# Shaping a nanobody for a bacterial DUF433 protein

How can one binding surface satisfy both oily and charged side chains? That is the problem posed by this site on a bacterial DUF433 domain-containing protein. Its largely helical surface places leucines and aromatic rings, which favor burial, close to glutamates and arginines, which need water or a polar partner.

Target sequence: MERTKVKQRHPLIVKRRDICGGRPTIAGTRIKVSQIVLEYEHLGWTPDEIVRAHPHLTLSQIHAALAYYYDHPEEINEEMRESEELVESLKGEYAKRPTAEAV

Starting nanobody sequence: QVQLVESGGGLVQAGGSLRLSCAASGSTSRYAMTGWYRQAPGKQRELVAAIILGEGISYADSVKGRFTLSRDNAKNTVYLQMNSLKPEDTAVYYCNVFGPYEYWGQGTQVTVSS

Here is the predicted structure of the unmutated complex.
Amino acid sequence: MERTKVKQRHPLIVKRRDICGGRPTIAGTRIKVSQIVLEYEHLGWTPDEIVRAHPHLTLSQIHAALAYYYDHPEEINEEMRESEELVESLKGEYAKRPTAEAV
Amino acid sequence: QVQLVESGGGLVQAGGSLRLSCAASGSTSRYAMTGWYRQAPGKQRELVAAIILGEGISYADSVKGRFTLSRDNAKNTVYLQMNSLKPEDTAVYYCNVFGPYEYWGQGTQVTVSS
Repeated sequence: MERTKVKQRHPLIVKRRDICGGRPTIAGTRIKVSQIVLEYEHLGWTPDEIVRAHPHLTLSQIHAALAYYYDHPEEINEEMRESEELVESLKGEYAKRPTAEAV
Repeated sequence: QVQLVESGGGLVQAGGSLRLSCAASGSTSRYAMTGWYRQAPGKQRELVAAIILGEGISYADSVKGRFTLSRDNAKNTVYLQMNSLKPEDTAVYYCNVFGPYEYWGQGTQVTVSS
């Protein structure tokens, strides 16, 4: 009898109805898996660059989000195709920032 | 690293139009935010319009319906079409990219006379 190692679950990734419409997020945060995937796969950011943009996240959390994506690509890809919601959820994070000094 | 150079500023009468250009030394598509800020004399710099995550566009309430942000990826250039200009639009306009790194252009003066 051969035993297949099956991915059990993603303990750092949660779906809560009251957080981001129940979409997959990093536990303890409002950061969606789809956002991490967009930054990594589509913007081409390294994990270190992602931590720079999200200083409250660890490399472990970032890799957990990517692992969830590679196990559930259709779910996350569909979420990214509905990009208007993703853009709205990120506006506050990127558009609201301290006044920058002129160069 | 990317360098940003603004152009298209100038003096224009109220009700007129200007088109600002931001020429980038390379692709800006890797940045979470690409767009325009402005700073009027004695005021804090404020966001005018930005492309967020490559596709979403956000405008300040004061410019909605009058300004249009667009991008030409082949030319690595971002445009701000400014219509129905008002004296309160007078400011230095800065091109900016943000996330994960931040870069600014030198600014271009826009002056709207009544």

All structures and binding outcomes here come from computation, with none measured in the lab. Residues are numbered sequentially along each chain, not by an antibody numbering scheme. Each trial changes the nanobody and compares it with the parent, the best design up to that point.

In the starting model, CDR1 touches the target's W45, E49 and Y94, while CDR2 lies against its L38, L90 and K91. CDR3 spans the target's W45, E49, R52, Y94 and R97, and the framework reaches its C-terminal tail.

## CDR3 and its neighboring loops

What happens when Y101T puts a small polar side chain in CDR3? The design is predicted to bind worse, and the parent stays. The binder's Y101 rests against the target's E49 and R52, whereas threonine makes no lasting contact. The ring probably supplies reach and a broad face for those long charged side chains.

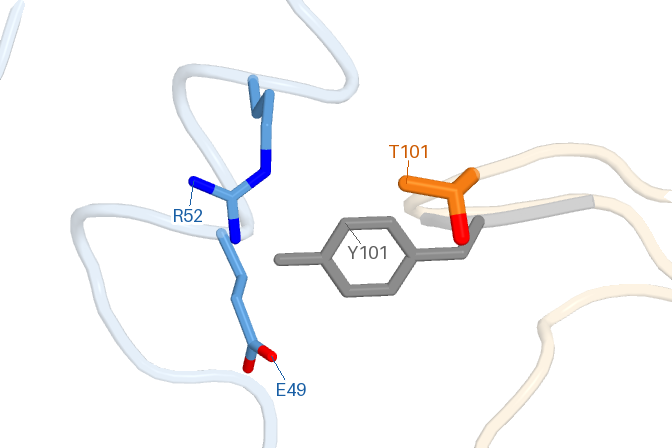
Y101T beside the target's E49 and R52, with the old side chain gray, the new one orange and target residues blue. Here and below, any dashes link polar atoms that lie close in one sampled model; the text follows the consensus of the predictions, so the two can differ.

How do S29W and A32M in CDR1 fare alongside E55T and G56V in CDR2? The modelled interface deteriorates sharply, and the set is dropped. In the parent, the binder's A32 sits against the target's W45 and Y94, while the other positions only graze the target. Methionine may crowd those rings, but the variant has no reliable pose in which to check.

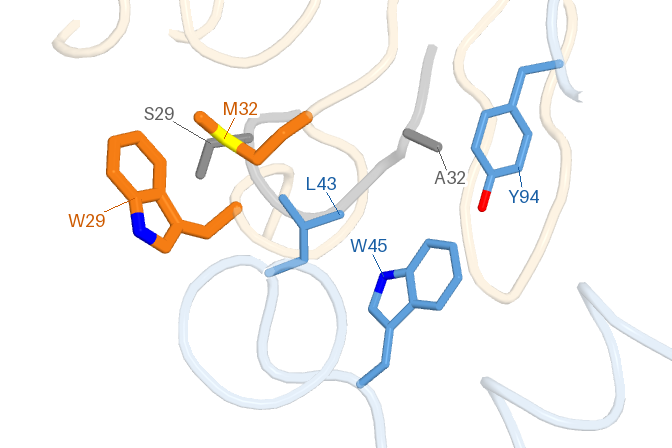
A32M and S29W overlaid on the parent's pose, with the target's L43, W45 and Y94.

What comes of combining I52E with P100W? The pair is predicted to be severely damaging, leaving no trustworthy pose, and is discarded. The binder's I52 packs against the target's K91, and its P100 against the target's W45 and E49. Glutamate trades a nonpolar surface for a charge, while tryptophan replaces a compact ring with a bulky one. Either could be responsible.

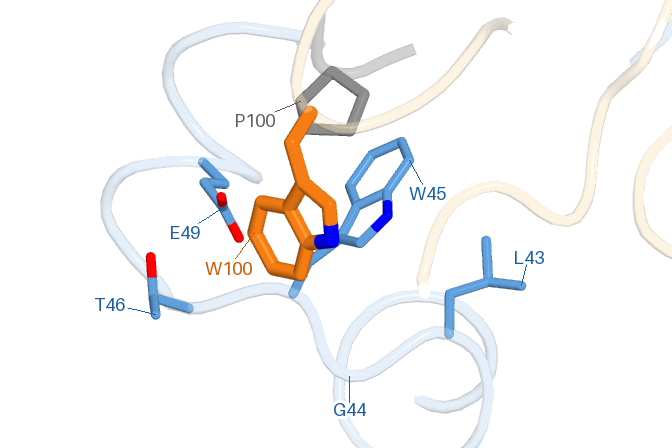
P100W overlaid on the parent's pose, near the target's L43, G44, W45, T46 and E49.

How does the interface respond to E55V, G56L, I57T and Y101G? Predicted binding is far weaker, so the parent stands. The CDR2 positions only brush the target's S83, V87 and K91, but glycine at 101 removes the ring that meets its E49 and R52. That echoes Y101T, although without a dependable pose the CDR2 changes cannot be cleared.

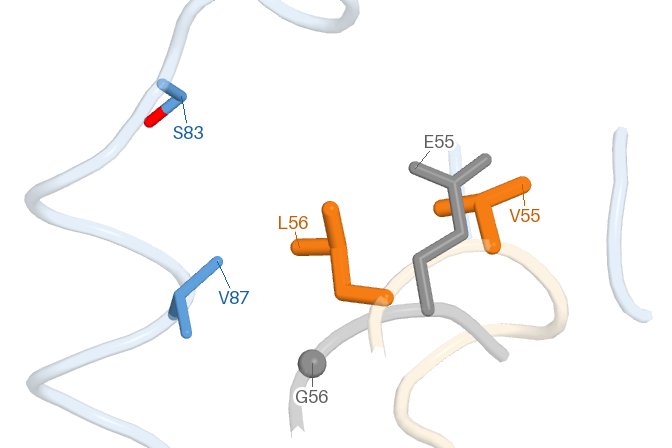
G56L and E55V near the target's S83 and V87.

What does P100Q do on its own? The design is predicted to bind much worse, finds no convincing pose and is set aside. Proline both restricts the binder's backbone and fits against the target's W45 and E49. Flexible, polar glutamine probably reproduces neither role, and this change alone could account for the earlier result with P100W.

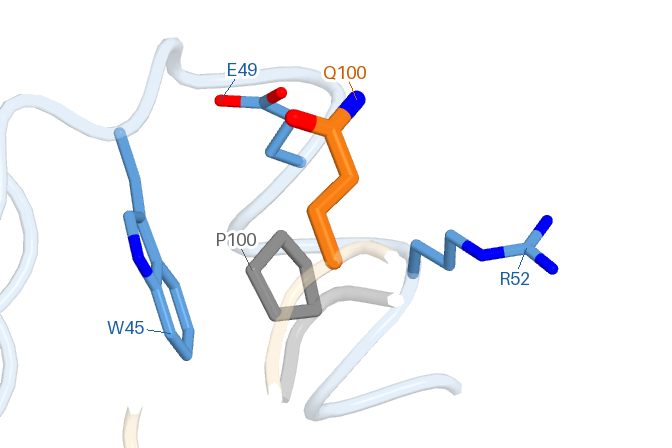
P100Q overlaid on the parent's pose, with the target's W45, E49 and R52.

## CDR2 and the helix leading to the target's R97

What follows from G56V together with N96S? The modelled interface improves, and this variant becomes the parent. Where glycine hardly reaches the target's V87, valine packs against it, and the binder's I52 gains contact with the target's V87 and L90. Serine loses the hydrogen bond from the binder's N96 to the target's R97. The binder's Y37 also releases that arginine and bonds to the backbone of the target's Y94 instead. Added nonpolar packing plausibly outweighs the polar losses, though neither change is tested alone.

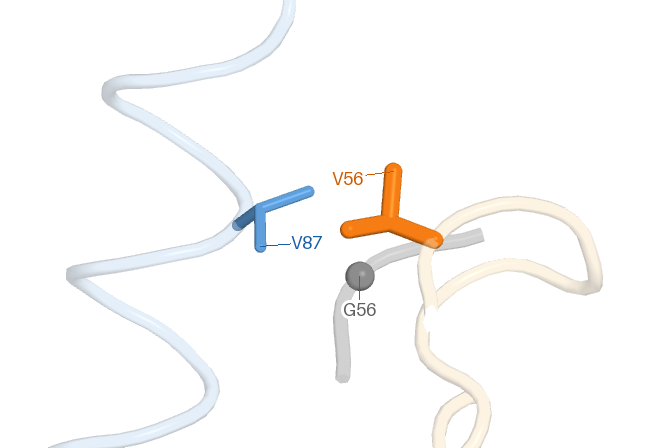
G56V beside the target's V87.

How does the pairing of A32R and F98Y turn out? It is predicted to bind more weakly and is not kept. Arginine retains alanine's contact with the target's W45, reaches its L90, and forms a salt bridge to its E39 and a hydrogen bond to its H54. Tyrosine keeps phenylalanine's contacts with the target's Y94 and R97, while the binder's I52 loses the target's V87. Enclosing a large charged group may cost more than its new bonds repay, but the contacts do not settle the cause.

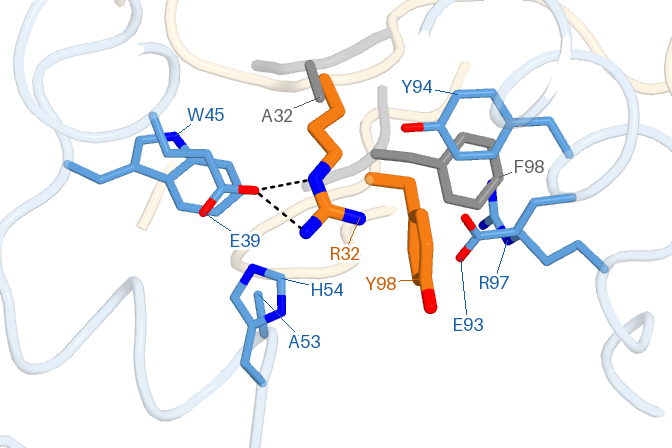
A32R and F98Y among the target's E39, W45, H54, Y94 and R97.

What about Y31F, E55F, S96N and F98Y together? The combination is predicted to be advantageous, and all four changes carry forward. The binder's E55 has no stable contact, whereas F55 lies against the target's L38 and L90, natural partners for a nonpolar ring. Restoring N96 recovers the hydrogen bond to the target's R97. The binder's position 31 still only skims the target's L43, and position 98 still packs against the target's Y94 and R97.

The pose also shifts. The binder's I52 moves from the target's V87 and L90 to its Y94, the binder's L53 gains the target's L43, and the binder's Y37 exchanges its backbone bond for packing on the target's T99. F55 and N96 offer the clearest explanations, but the gain belongs to the set.

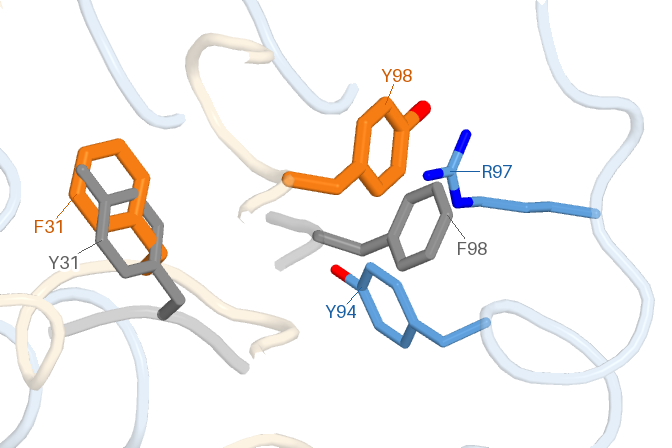
F98Y and Y31F, shown with the target's Y94 and R97.

## The loops around the target's aromatic rings

Where do M33V, G99F, Y101M and E102Y lead? The modelled interface deteriorates badly, no clear pose emerges, and the parent remains. These changes shorten the side chain touching the target's Y94, add bulk beside its W45, replace the ring against its R52 and remove the salt bridge to its R97. With so much disturbed, no single cause stands out.

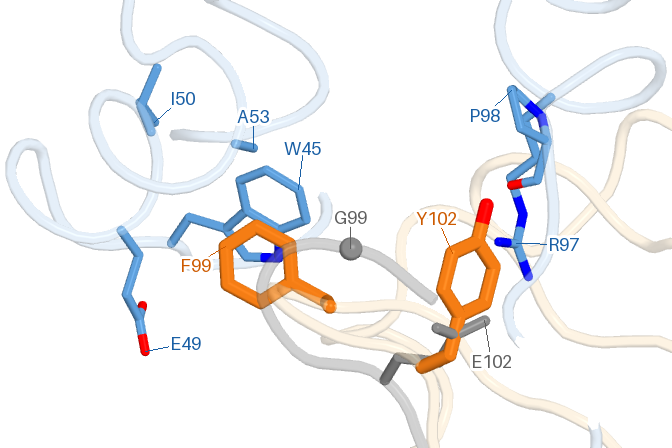
E102Y and G99F overlaid on the parent's pose, near the target's W45, E49 and R97.

What is the effect of S29Q, I52M, Y98G and P100L? The variant is predicted to bind far worse and is dropped, with its placement unresolved. The binder's S29 is peripheral, but its I52 and Y98 both meet the target's Y94. Glycine removes the ring at 98, and leucine replaces a proline that now also makes a backbone hydrogen bond to the target's R52. Both CDR3 changes are plausible causes.

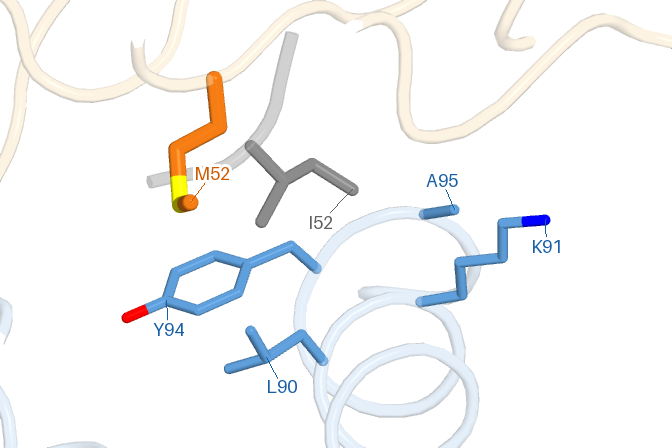
I52M overlaid on the parent's pose, with the target's L90, K91, Y94 and A95.

What does the single change L53M bring? The design is predicted to bind more tightly and becomes the parent. The binder's leucine touches the target's L38, L43 and L90. Methionine keeps those partners and also reaches the target's E39 and Y94. Its longer, unbranched side chain probably follows this mostly nonpolar recess more closely, and here the credit goes to one substitution.

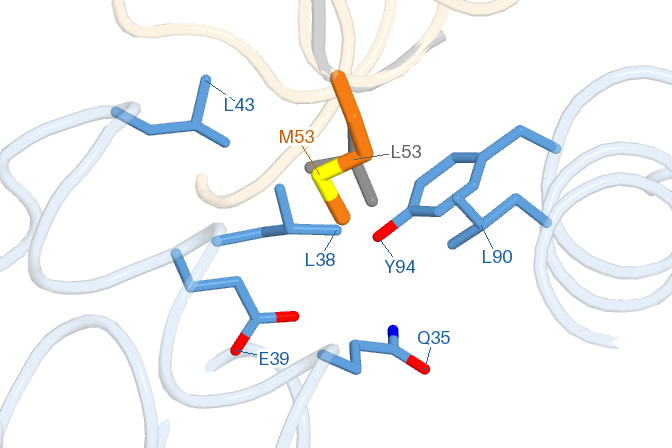
L53M among the target's Q35, L38, E39, L43, L90 and Y94.

## The charged rim and the leucine patch

How do R30S and Y98H affect the fit? They are predicted to be highly damaging and are not retained. Serine preserves the backbone hydrogen bond to the target's W45 but loses arginine's salt bridge to its E49. Histidine still packs on the target's Y94 and bonds to its backbone, but gives up the target's R97, as does the binder's N96. The binder's F55 also loses the target's L90. New packing by the binder's I52 and S58 apparently cannot offset weaker contact with the charged residues.

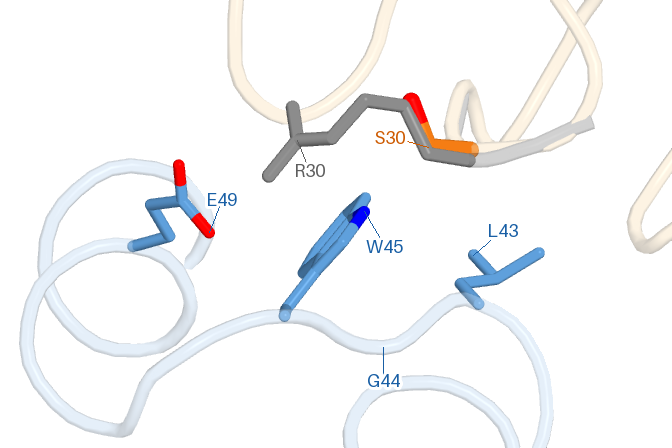
R30S near the target's L43, G44, W45 and E49.

What results from S29K, M53L, V56K and Y98R? Predicted binding becomes much weaker, and the parent is unchanged. The binder's K29 remains marginal, while K56 keeps contact with the target's V87 and adds a salt bridge to its E84. In a shifted pose, the binder's L53 meets only the target's L86 and L90, and its F55 leaves the target's L38. The new arginine holds the target's Y94 but not its R97, possibly through like-charge repulsion. The added salt bridge does not appear to compensate for the lost packing.

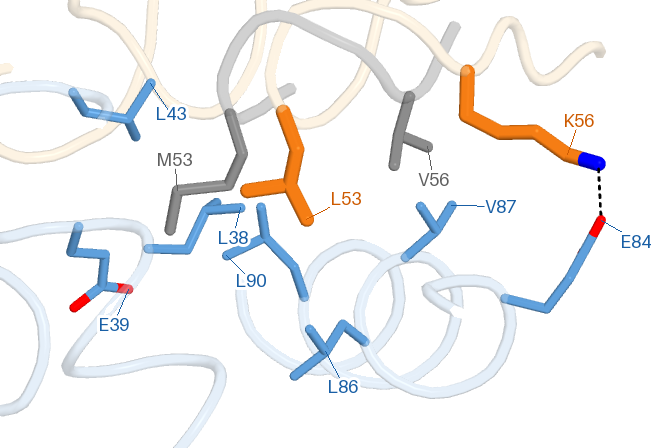
M53L and V56K with the target's L38, E39, L43, E84, L86, V87 and L90.

How does the design take S29R, M53V, Y98R and G99V? It is predicted to bind far more weakly and is discarded. No pose is reliable, so any explanation rests on the parent. Valine at 53 is probably too short to span the target's leucines, arginine at 98 again brings positive charge near the target's R97, and valine at 99 may restrict the loop beside the target's W45.

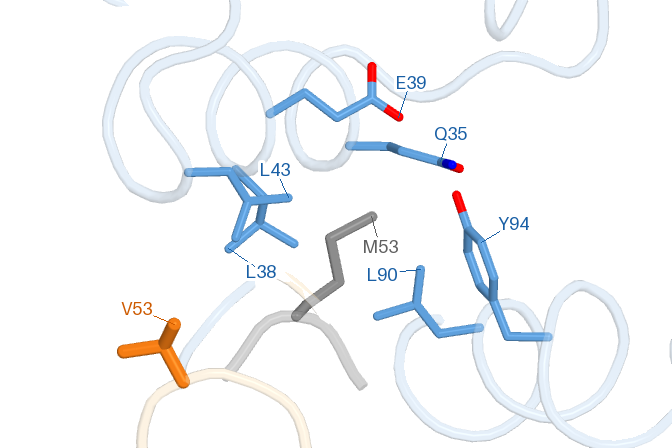
M53V overlaid on the parent's pose, with the target's L38, E39, L43, L90 and Y94.

## Both sides of the target's Y94

What happens with I52P and Y98L? The modelled interface deteriorates greatly, with no settled pose, and neither change is kept. In the parent, both binder positions press against the target's Y94, with I52 also meeting its K91 and Y98 its R97. Proline may distort CDR2, while leucine lacks a flat aromatic face to present to tyrosine and arginine.

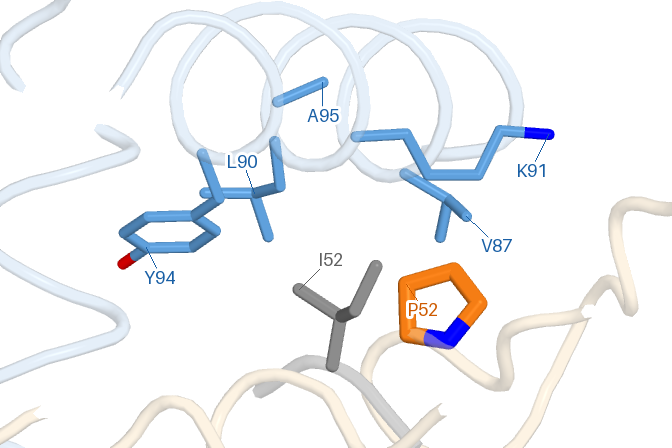
I52P beside the target's V87, L90, K91, Y94 and A95.

What do S29A, N96G, G99A and Y101I produce? The design is predicted to bind much worse, so the parent holds. The new alanines make only glancing contacts, as their predecessors do. Glycine at 96 loses the hydrogen bond to the target's R97, and isoleucine at 101 gives up the target's E49 and scarcely reaches its R52. The binder's P100 also loses its backbone bond to that R52, and its F55 leaves the target's L38. Since N96S appears in an earlier improvement, the missing bond at 96 is unlikely to be the whole explanation.

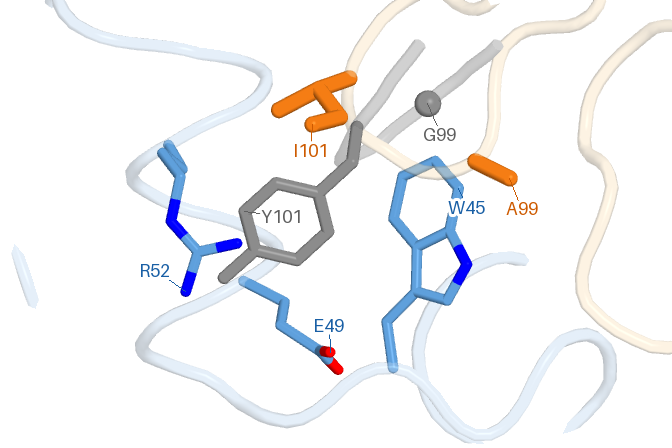
Y101I and G99A with the target's W45, E49 and R52.

How do A32I, I52P, S58D and P100Y work out? They are predicted to be very damaging and are left behind. The binder's A32 and P100 are compact residues against the target's W45, so larger replacements may not fit. Proline again replaces the isoleucine beside the target's K91 and Y94, while aspartate alters a position that hardly engages the target. With no credible pose, these effects cannot be separated.

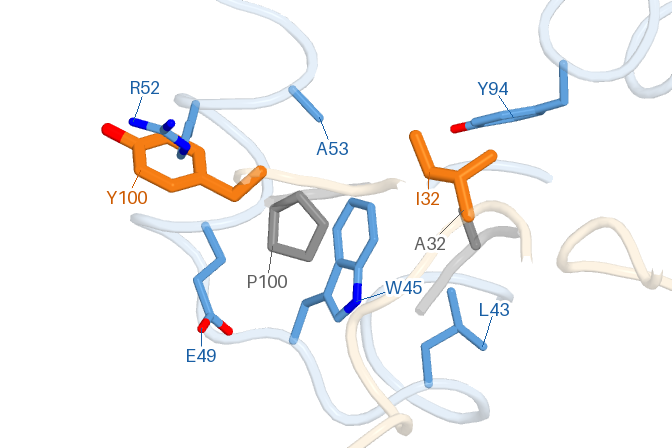
P100Y and A32I overlaid on the parent's pose, near the target's W45, E49, R52 and Y94.

What is the result of R30L, Y98V, Y101R and E102L? The variant is predicted to bind far worse, lacks a well-defined pose and is not adopted. The leucines cannot make the parent's salt bridges to the target's E49 and R97. Valine and arginine replace the rings that pack against those same residues. Losing charge pairing and aromatic packing together is a likely explanation.

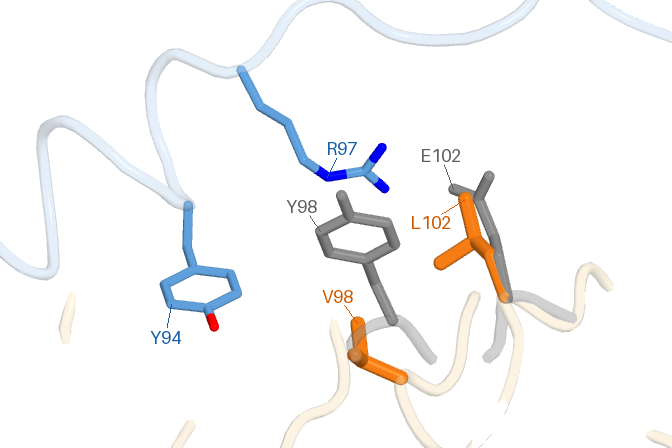
E102L and Y98V overlaid on the parent's pose, with the target's Y94 and R97.

## The whole interface

The best design overall is the parent established by L53M. It differs from the start by Y31F, L53M, E55F, G56V and F98Y, with N96 restored. Its interface is modelled with confidence, and it is predicted to bind far better than the starting nanobody.

Final nanobody sequence: QVQLVESGGGLVQAGGSLRLSCAASGSTSRFAMTGWYRQAPGKQRELVAAIIMGFVISYADSVKGRFTLSRDNAKNTVYLQMNSLKPEDTAVYYCNVYGPYEYWGQGTQVTVSS

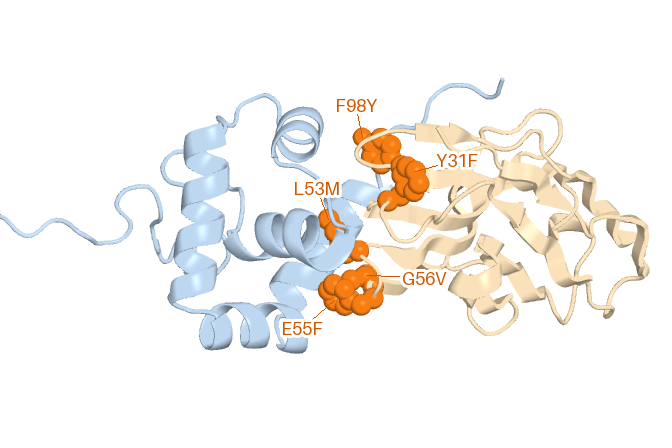
The final complex, with the target pale blue, the binder pale orange and side chains that differ from the start as orange spheres.

The predictions favor a nonpolar CDR2: methionine at binder position 53 and phenylalanine at 55 against the target's leucines, valine at 56 against its V87, and isoleucine at 52 against its K91 and Y94. They also favor a compact A32 and P100 beside the target's W45, and aromatic side chains at binder positions 98 and 101 against the target's R97 and R52, respectively.

Around this packing, the favored design pairs its R30 with the target's E49 and surrounds the target's R97 with its Y37, N96 and E102. The evidence is most direct for M53, P100 and Y101, each tested by a single change, while the other preferences are inferred from combinations and contacts. The predictions argue against replacing the proline, shrinking the CDR3 rings, crowding the target's W45, removing the existing salt bridges, or trading nonpolar packing for a new charge pair.